Editing an antibody against the sulfur carrier protein ThiS

An arginine stands in a surface loop of ThiS, a sulfur carrier protein from Actinomycetota, near strands rich in alanine, valine and leucine. The antibody Fv followed here covers both the loop and the strands. All structures and binding effects are computed, and it would take experiments to confirm them.

The target sequence is MRVTINGSPREVPDGTTVAQAVRILTTATTGVAVALNDEVVTRGSWDTTALGDSDRVEVLTAVQGG

The starting antibody is VH: QVQLVQSGAEVKKPGESLKISCKGSGYDFDMIDIGWVRQKPGKGLEWVGIIFPAFSKTRYSPSFQGLVTFSADKSSSTAYLQWSSLQASDTAIYYCARESDETNNWGMDVWGQGTTVTVSS VL: QSVLTQPPSASGTPGQRVTISCSGGSSNIGRYSVNWYQQLPATAPKLLIYNNNKRPSGVSDRFSGSKSGTSASLAISGLQSVDEADYFCAALGDRGKTALFGGGTKLTVL

Co-folded model of the target and the binder:
């Protein structure tokens, strides 16, 4: 299926979760936040939230100060 | 030494407004969610809702929708809970709590000390 | 509707093992991890168990959690008078959009 992650089109397997989409962009275990179609995905539900065709995922990571 | 420090106790009359604060320190406030929890005298814990500073978004429990407003000031690392018109039934202790910083893990791992709000004539 | 049900009270004697149950449904405990919170008298709640069975740093291994289907259990072994507190289970509900607390269990150490 086709999705958008941080504005970039991506082809991902059917059944791809928010957790898997985050791992495409980062291996960080802290300092990460996610929205799906402009709705924040609560931590603890990333593994159980499946992407649908044409979904938009926004992944924010902590910005280094300075 | 992650900490949440809440503003002091409040005594109010019905119909008055109130804004209480929750200041975070020792972590990246902007990236971590803050939950609000109510505990009425002698009762259990009730989830009021959550604020997501990273996205400037809020989510309320259906039971509290339209009764309270959350906000945050990233520059002071402070979250706020406010009422436009208090009722006697709002008498309770209000806790803020930080959600876990670990990805895909849910839990309120750091709690403020609570703010006691008393609404009486 | 979406309610986590706990017994209102539990008791035990020092040195004994006590369990506290938490019953939910397929849309909350059946789908999402269970946390447990301890609230000592006149204090803020403290995270005791997360992700069903994991302990934060500083929490005694006398506390253990488990989950099966739509139910969870907190066990306290080697019961001590300092364990006298309220215990709350919690889980996400509404497709992960909301959080639920159980009604709480008051533990008395006899």
């Amino acid at each position: 299926m086709r999705v958008t992650i941080n504005g970039s089109p991506r082809e991902v397997p059917d059944g791809t979760t928010v957790a898997q989409a985050v791992r495409i962009l980062t291996t960080a275990t802290t300092g990460v936040a996610v929205a799906l179609n402009d709705e924040v995905v609560t931590r603890g539900s990333w593994d159980t939230t499946a992407l649908g065709d044409s979904d938009r995922v926004e992944v924010l990571t902590a910005v280094q100060g300075g | 030494q992650v900490q949440l420090v809440q503003s002091g106790a409040e005594v109010k009359k019905p119909g008055e407004s109130l804004k209480i604060s929750c200041k975070g320190s020792g972590y990246d406030f902007d990236m971590i969610d803050i939950g609000w929890v109510r505990q009425k005298p002698g009762k259990g814990l009730e989830w009021v809702g959550i604020i997501f500073p990273a996205f400037s978004k809020t989510r309320y429990s259906p039971s509290f929708q339209g009764l309270v407003t959350f906000s945050a000031d990233k520059s002071s690392s402070t979250a706020y809970l406010q009422w436009s018109s208090l009722q006697a039934s709002d008498t309770a202790i209000y806790y803020c709590a930080r959600e876990s910083d670990e990805t895909n893990n849910w839990g309120m791992d750091v709690w403020g000390q609570g703010t006691t709000v008393t609404v009486s004539s | 509707q979406s309610v986590l049900t706990q017994p209102p009270s539990a008791s035990g004697t020092p040195g004994q093992r006590v369990t506290i149950s938490c019953s939910g449904g397929s849309s909350n405990i059946g789908r999402y991890s269970v946390n447990w919170y301890q609230q000592l008298p006149a204090t803020a709640p403290k995270l005791l168990i997360y992700n069903n069975n994991k302990r934060p740093s500083g929490v005694s291994d006398r506390f253990s959690g488990s989950k099966s289907g739509t139910s969870a259990s907190l066990a306290i072994s080697g019961l001590q008078s300092v364990d006298e507190a309220d215990y709350f289970c919690a889980a996400l509900g509404d497709r992960g959009k909301t959080a639920l607390f159980g009604g709480g269990t008051k533990l008395t150490v006899l």

HC and LC mark the antibody's heavy and light chain residues, numbered sequentially along each chain rather than by an antibody scheme. Residues without a chain label belong to ThiS. Each candidate is made from the running best and compared with it.

What happens with HC I32R, which puts arginine in CDR-H1 where an isoleucine just grazes that loop arginine, R43? The edit is predicted to be harmful and is dropped. The new side chain finds no lasting partner. HC D101 gains a salt bridge to R43, but hydrogen bonds from HC M31 to R43 and HC R59 to T42 disappear, suggesting that the long, charged residue unsettles its neighbours.

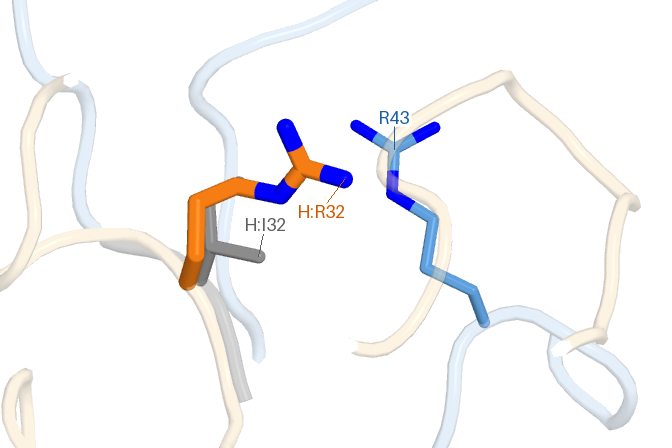
HC I32R beside R43, with the old side chain in gray, the new one in orange and the target in blue. Throughout, dashed lines are the polar contacts of just the one model drawn; the discussion ignores those that don't recur across predictions.

How do HC F52V, HC F55Y, HC R59K and LC R31S fare together? In CDR-H2, both phenylalanines touch V40, HC F55 also lies across the strands, and HC R59 hydrogen bonds to T42 and the V40 backbone. LC R31 bonds to the T48 backbone. The predicted effect is strongly negative, and the starting design stays. This candidate cannot be placed reliably on ThiS, so contacts offer no explanation and no single edit can be blamed.

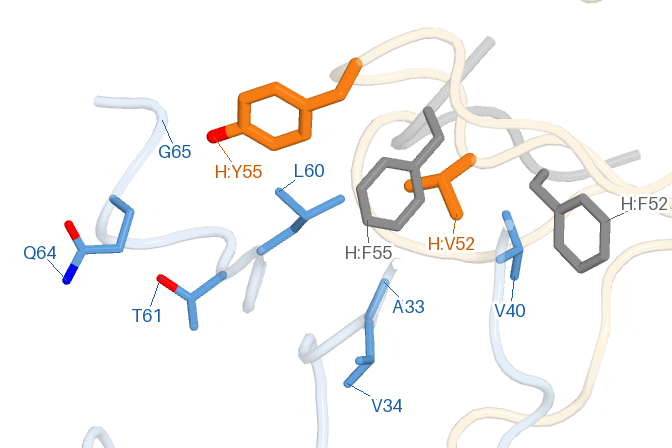
HC F55Y and HC F52V, with target residues including A33, V34, V40 and L60.

What about HC N105R, at a CDR-H3 asparagine that brushes R43 and G44? It is expected to help, and this candidate becomes the running best. The arginine itself only skims R43. Nearby, HC W106 settles against G44, HC F52 meets T42 and HC T103 adds a hydrogen bond to the T29 backbone, while some other hydrogen bonds are lost. The benefit is probably indirect, through the way the loop sits.

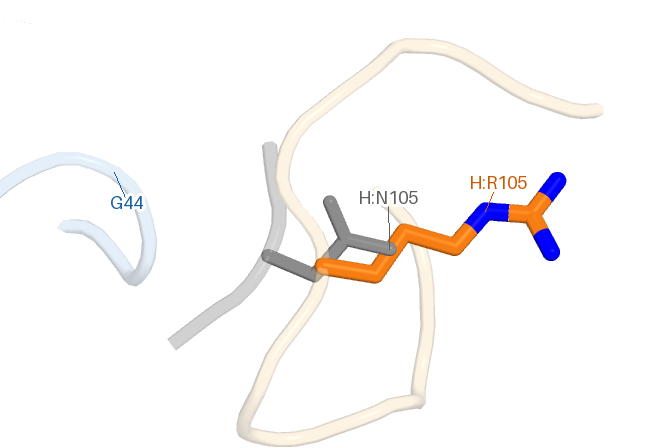
HC N105R near G44.

Can methionine stand in for aspartate in HC D101M? This CDR-H3 aspartate rests on T30 and hydrogen bonds to the G31 backbone. The edit is predicted to weaken binding greatly and is discarded. Methionine still touches T30, but the G31 bond goes, as does the bond HC T103 just gained to T29. A nonpolar side chain seems a poor partner for this exposed backbone.

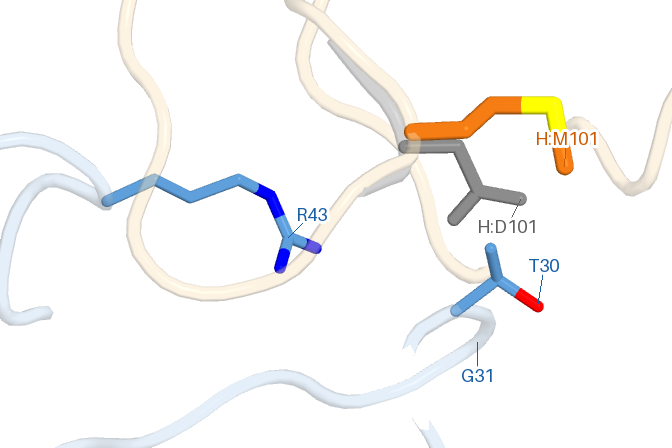
HC D101M with T30, G31 and R43.

What does HC F55Y do alone, adding a hydroxyl to the ring that lies on A33, V34, A35, V40, E58 and L60? It is predicted to be harmless but no improvement, so the running best stands. Tyrosine keeps that packing and hydrogen bonds to the backbones of A33, V34, A35 and E58. Those bonds may simply repay the cost of taking a hydroxyl out of water.

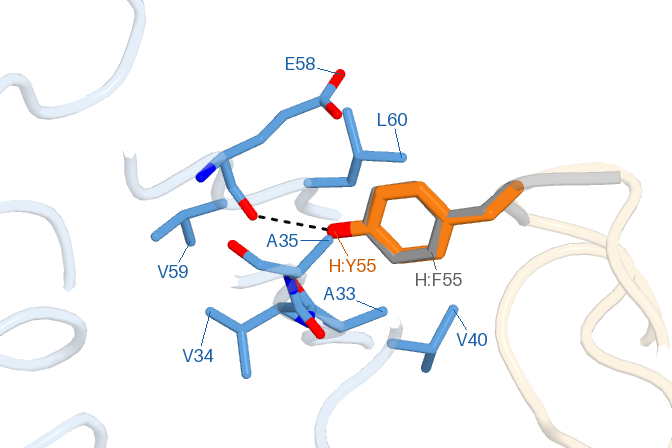
HC F55Y among A33, V34, A35, V40, E58, V59 and L60.

How does HC M31L play out, where the CDR-H1 methionine spreads over G31, V32, L60, T61 and A62? It is expected to hurt, and methionine stays. Leucine holds most of the patch but loses V32. It is shorter and branched, so it may fill this surface less completely despite being hydrophobic too.

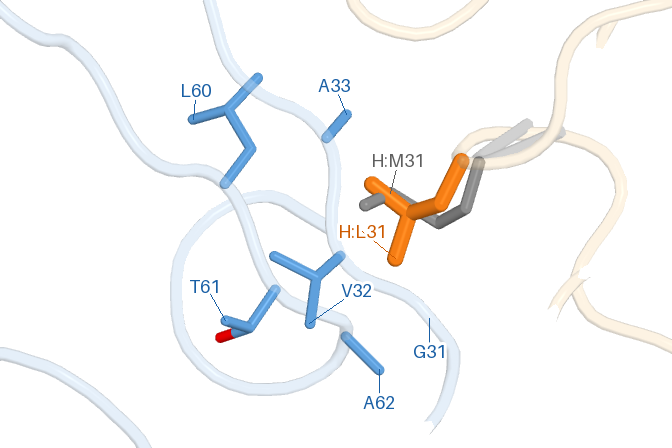
HC M31L with G31, V32, A33, L60, T61 and A62.

What if HC D101E keeps the charge of the aspartate at T30 and G31 but adds a carbon? The predicted effect is negative, and the edit is left behind. Glutamate touches T30 yet misses the G31 hydrogen bond, and a new salt bridge from HC R59 to E39 does not make up for the change. Length appears to matter here along with charge.

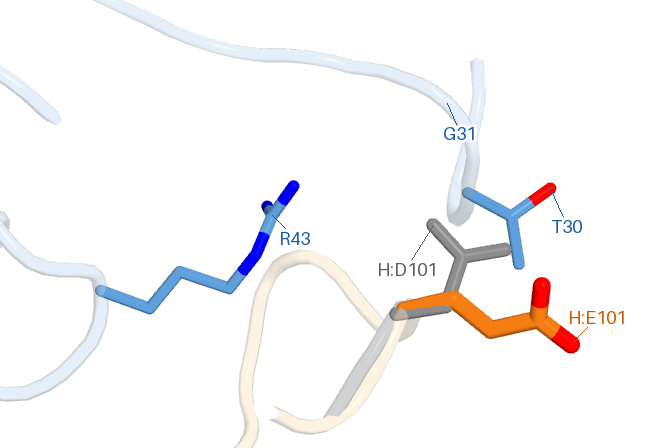
HC D101E with T30, G31 and R43.

Next door, what comes of HC E102Q, which neutralizes a glutamate whose backbone hydrogen bonds to R43? The edit is predicted to strengthen binding and joins HC N105R in the running best. Glutamine makes only glancing contact with T29, T30 and R43, and the backbone bond is gone. The contacts do not explain the gain.

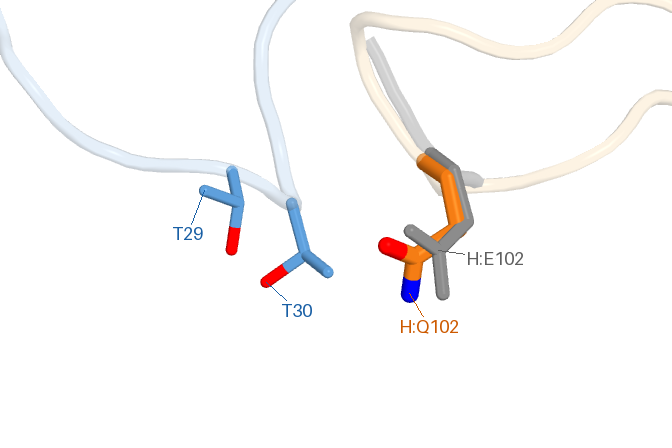
HC E102Q near T29 and T30.

What follows from combining HC M31F, HC P53L, HC F55Y and LC Y32F? HC M31 and HC F55 cover neighbouring patches on the strands, HC P53 has no stable contact, and LC Y32 in CDR-L1 leans on S45. The set is predicted to be helpful, and all four edits are carried forward.

HC F31 keeps the methionine's contacts and adds A33, while HC Y55 again bonds to the strand backbones. HC L53 stays off the target, LC F32 still meets S45, and HC D101 gains a salt bridge to R43. A broad ring covering more hydrophobic surface is a plausible reason, but no candidate tests HC M31F alone, so the credit belongs to the group.

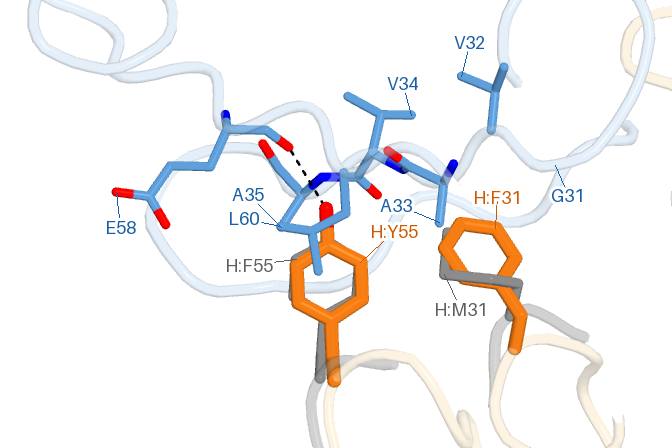
HC F55Y and HC M31F with G31, V32, A33, V34, A35, E58 and L60.

Does HC I34V matter, trimming a CDR-H1 isoleucine that has no persistent contact with ThiS? The predicted effect is neutral, and isoleucine is retained. Valine makes no contact either, and the antibody presumably absorbs the loss of one carbon.

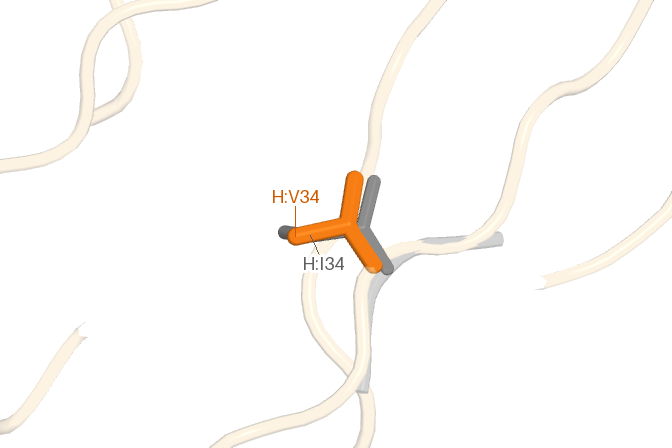
HC I34V, with no target residue close enough to draw.

And LC T98I, at a CDR-L3 threonine that also sits clear of the target? It is expected to make little difference, leaving the running best as it is. Isoleucine does not engage ThiS, which is probably why trading polar for nonpolar goes unnoticed.

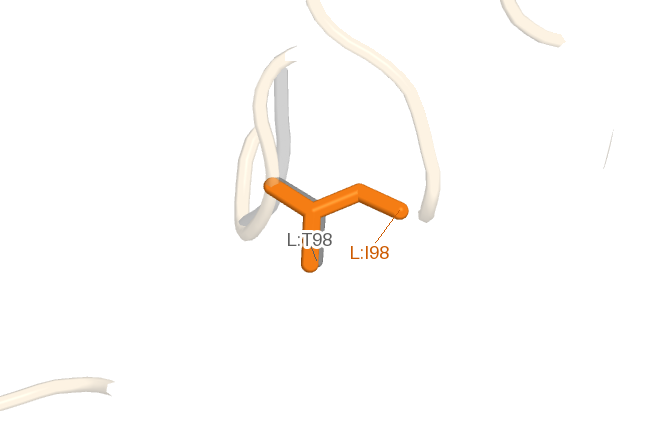
LC T98I, with no target residue close enough to draw.

What does LC F32Y do by returning a hydroxyl to the ring against S45? It is predicted to be harmless, with no gain, so phenylalanine remains. Tyrosine rests on S45 just the same. This suggests that the light chain edit contributed little to the four-edit set that introduced it.

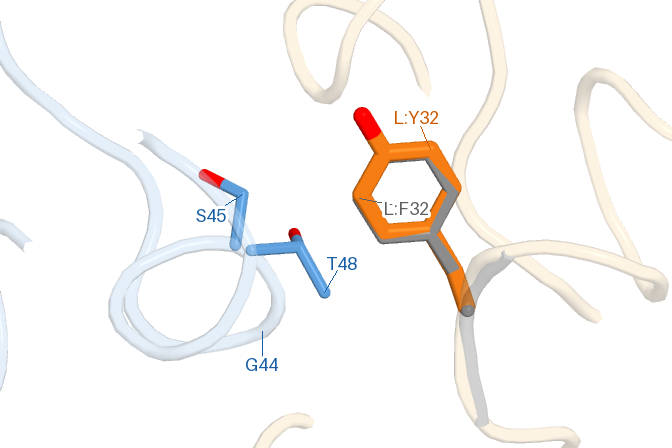
LC F32Y with G44, S45 and T48.

How does the antibody take HC A54N, HC Y55L, HC S100T and LC L92I? HC A54 lightly touches A33 and L60, HC Y55 packs and bonds along the strands, HC S100 grazes R43, and LC L92 sits on T42 and G44. The combination is expected to hurt badly and is rejected. No dependable bound arrangement emerges. Losing the ring at HC 55 could be responsible, but so could any of the accompanying edits.

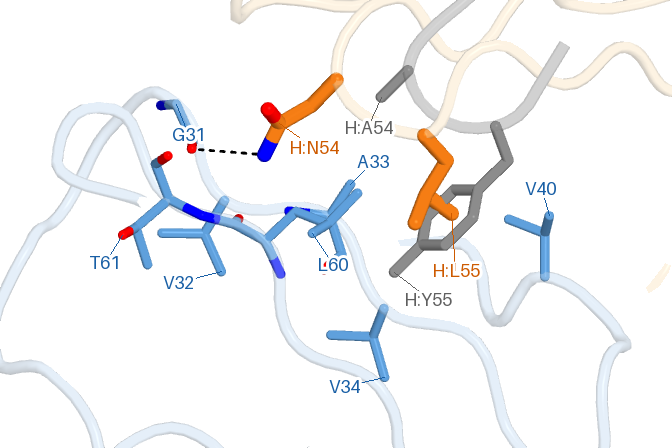
HC Y55L and HC A54N with G31, V32, A33, V34, V40, L60 and T61.

What of HC D101M alongside HC W106Y, LC F32Y and LC K97L? The aspartate engages T30, G31 and R43, HC W106 lies on G44, LC F32 touches S45, and LC K97 forms a salt bridge with E39. This candidate is predicted to weaken binding and is set aside. HC M101 bonds to G31 only backbone to backbone, HC Y106 touches T42 and G44, LC Y32 keeps S45, and LC L97 hardly reaches E39. Losing the salt bridges to R43 and E39 is a likely cost, though the edits cannot be separated.

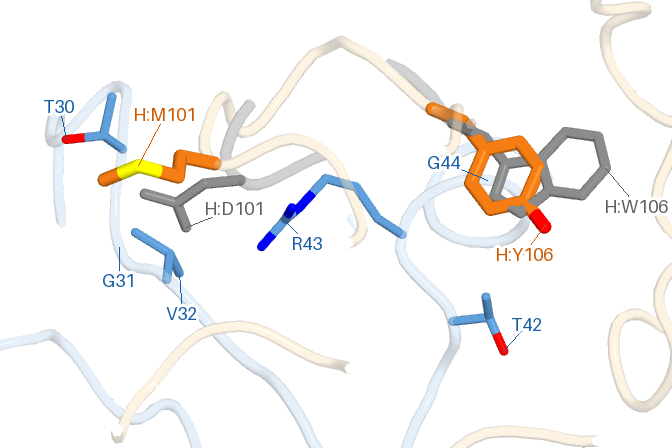
HC D101M and HC W106Y with T30, G31, V32, T42, R43 and G44.

What happens when HC R59D reverses the charge of the CDR-H2 arginine, which in the running best hydrogen bonds to T42 and the V40 backbone? The predicted effect is negative, so arginine stays. Aspartate makes no sustained contact. It is probably too short, cannot donate those hydrogen bonds, and may be repelled by nearby E39.

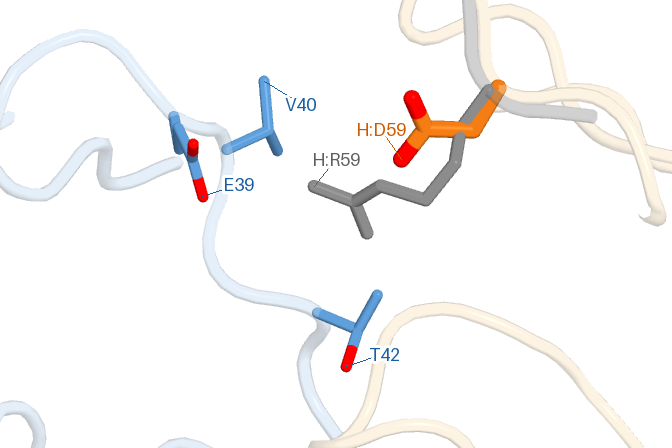
HC R59D with E39, V40 and T42.

The best design overall carries HC M31F, HC P53L, HC F55Y, HC E102Q, HC N105R and LC Y32F. It is predicted to be far better than the start, with a confidently modelled interface.

Its sequence is VH: QVQLVQSGAEVKKPGESLKISCKGSGYDFDFIDIGWVRQKPGKGLEWVGIIFLAYSKTRYSPSFQGLVTFSADKSSSTAYLQWSSLQASDTAIYYCARESDQTNRWGMDVWGQGTTVTVSS VL: QSVLTQPPSASGTPGQRVTISCSGGSSNIGRFSVNWYQQLPATAPKLLIYNNNKRPSGVSDRFSGSKSGTSASLAISGLQSVDEADYFCAALGDRGKTALFGGGTKLTVL

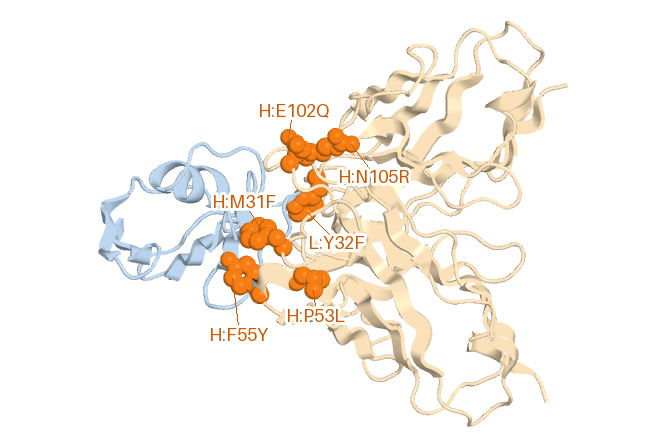
The whole final complex, with ThiS in pale blue, the antibody in pale orange and side chains that differ from the start as orange spheres.

For ThiS, the predictions favor broad hydrophobic side chains over the strands around A33 and L60. The best design has phenylalanine at HC 31, where leucine does worse than methionine, and either phenylalanine or tyrosine serves at HC 55. Either ring also suits LC 32 against S45.

Along the target's loops, they favor polar groups with the proper reach: aspartate at HC 101 for G31 and R43, and arginine at HC 59 for V40 and T42. The best design also keeps HC T103 against T29 and LC K97 opposite E39, though neither is tested alone. Glutamine at HC 102 and arginine at HC 105 are preferred despite scant contact. The predictions argue against lengthening HC 101 or making it nonpolar, putting an acid at HC 59, and placing arginine at HC 32.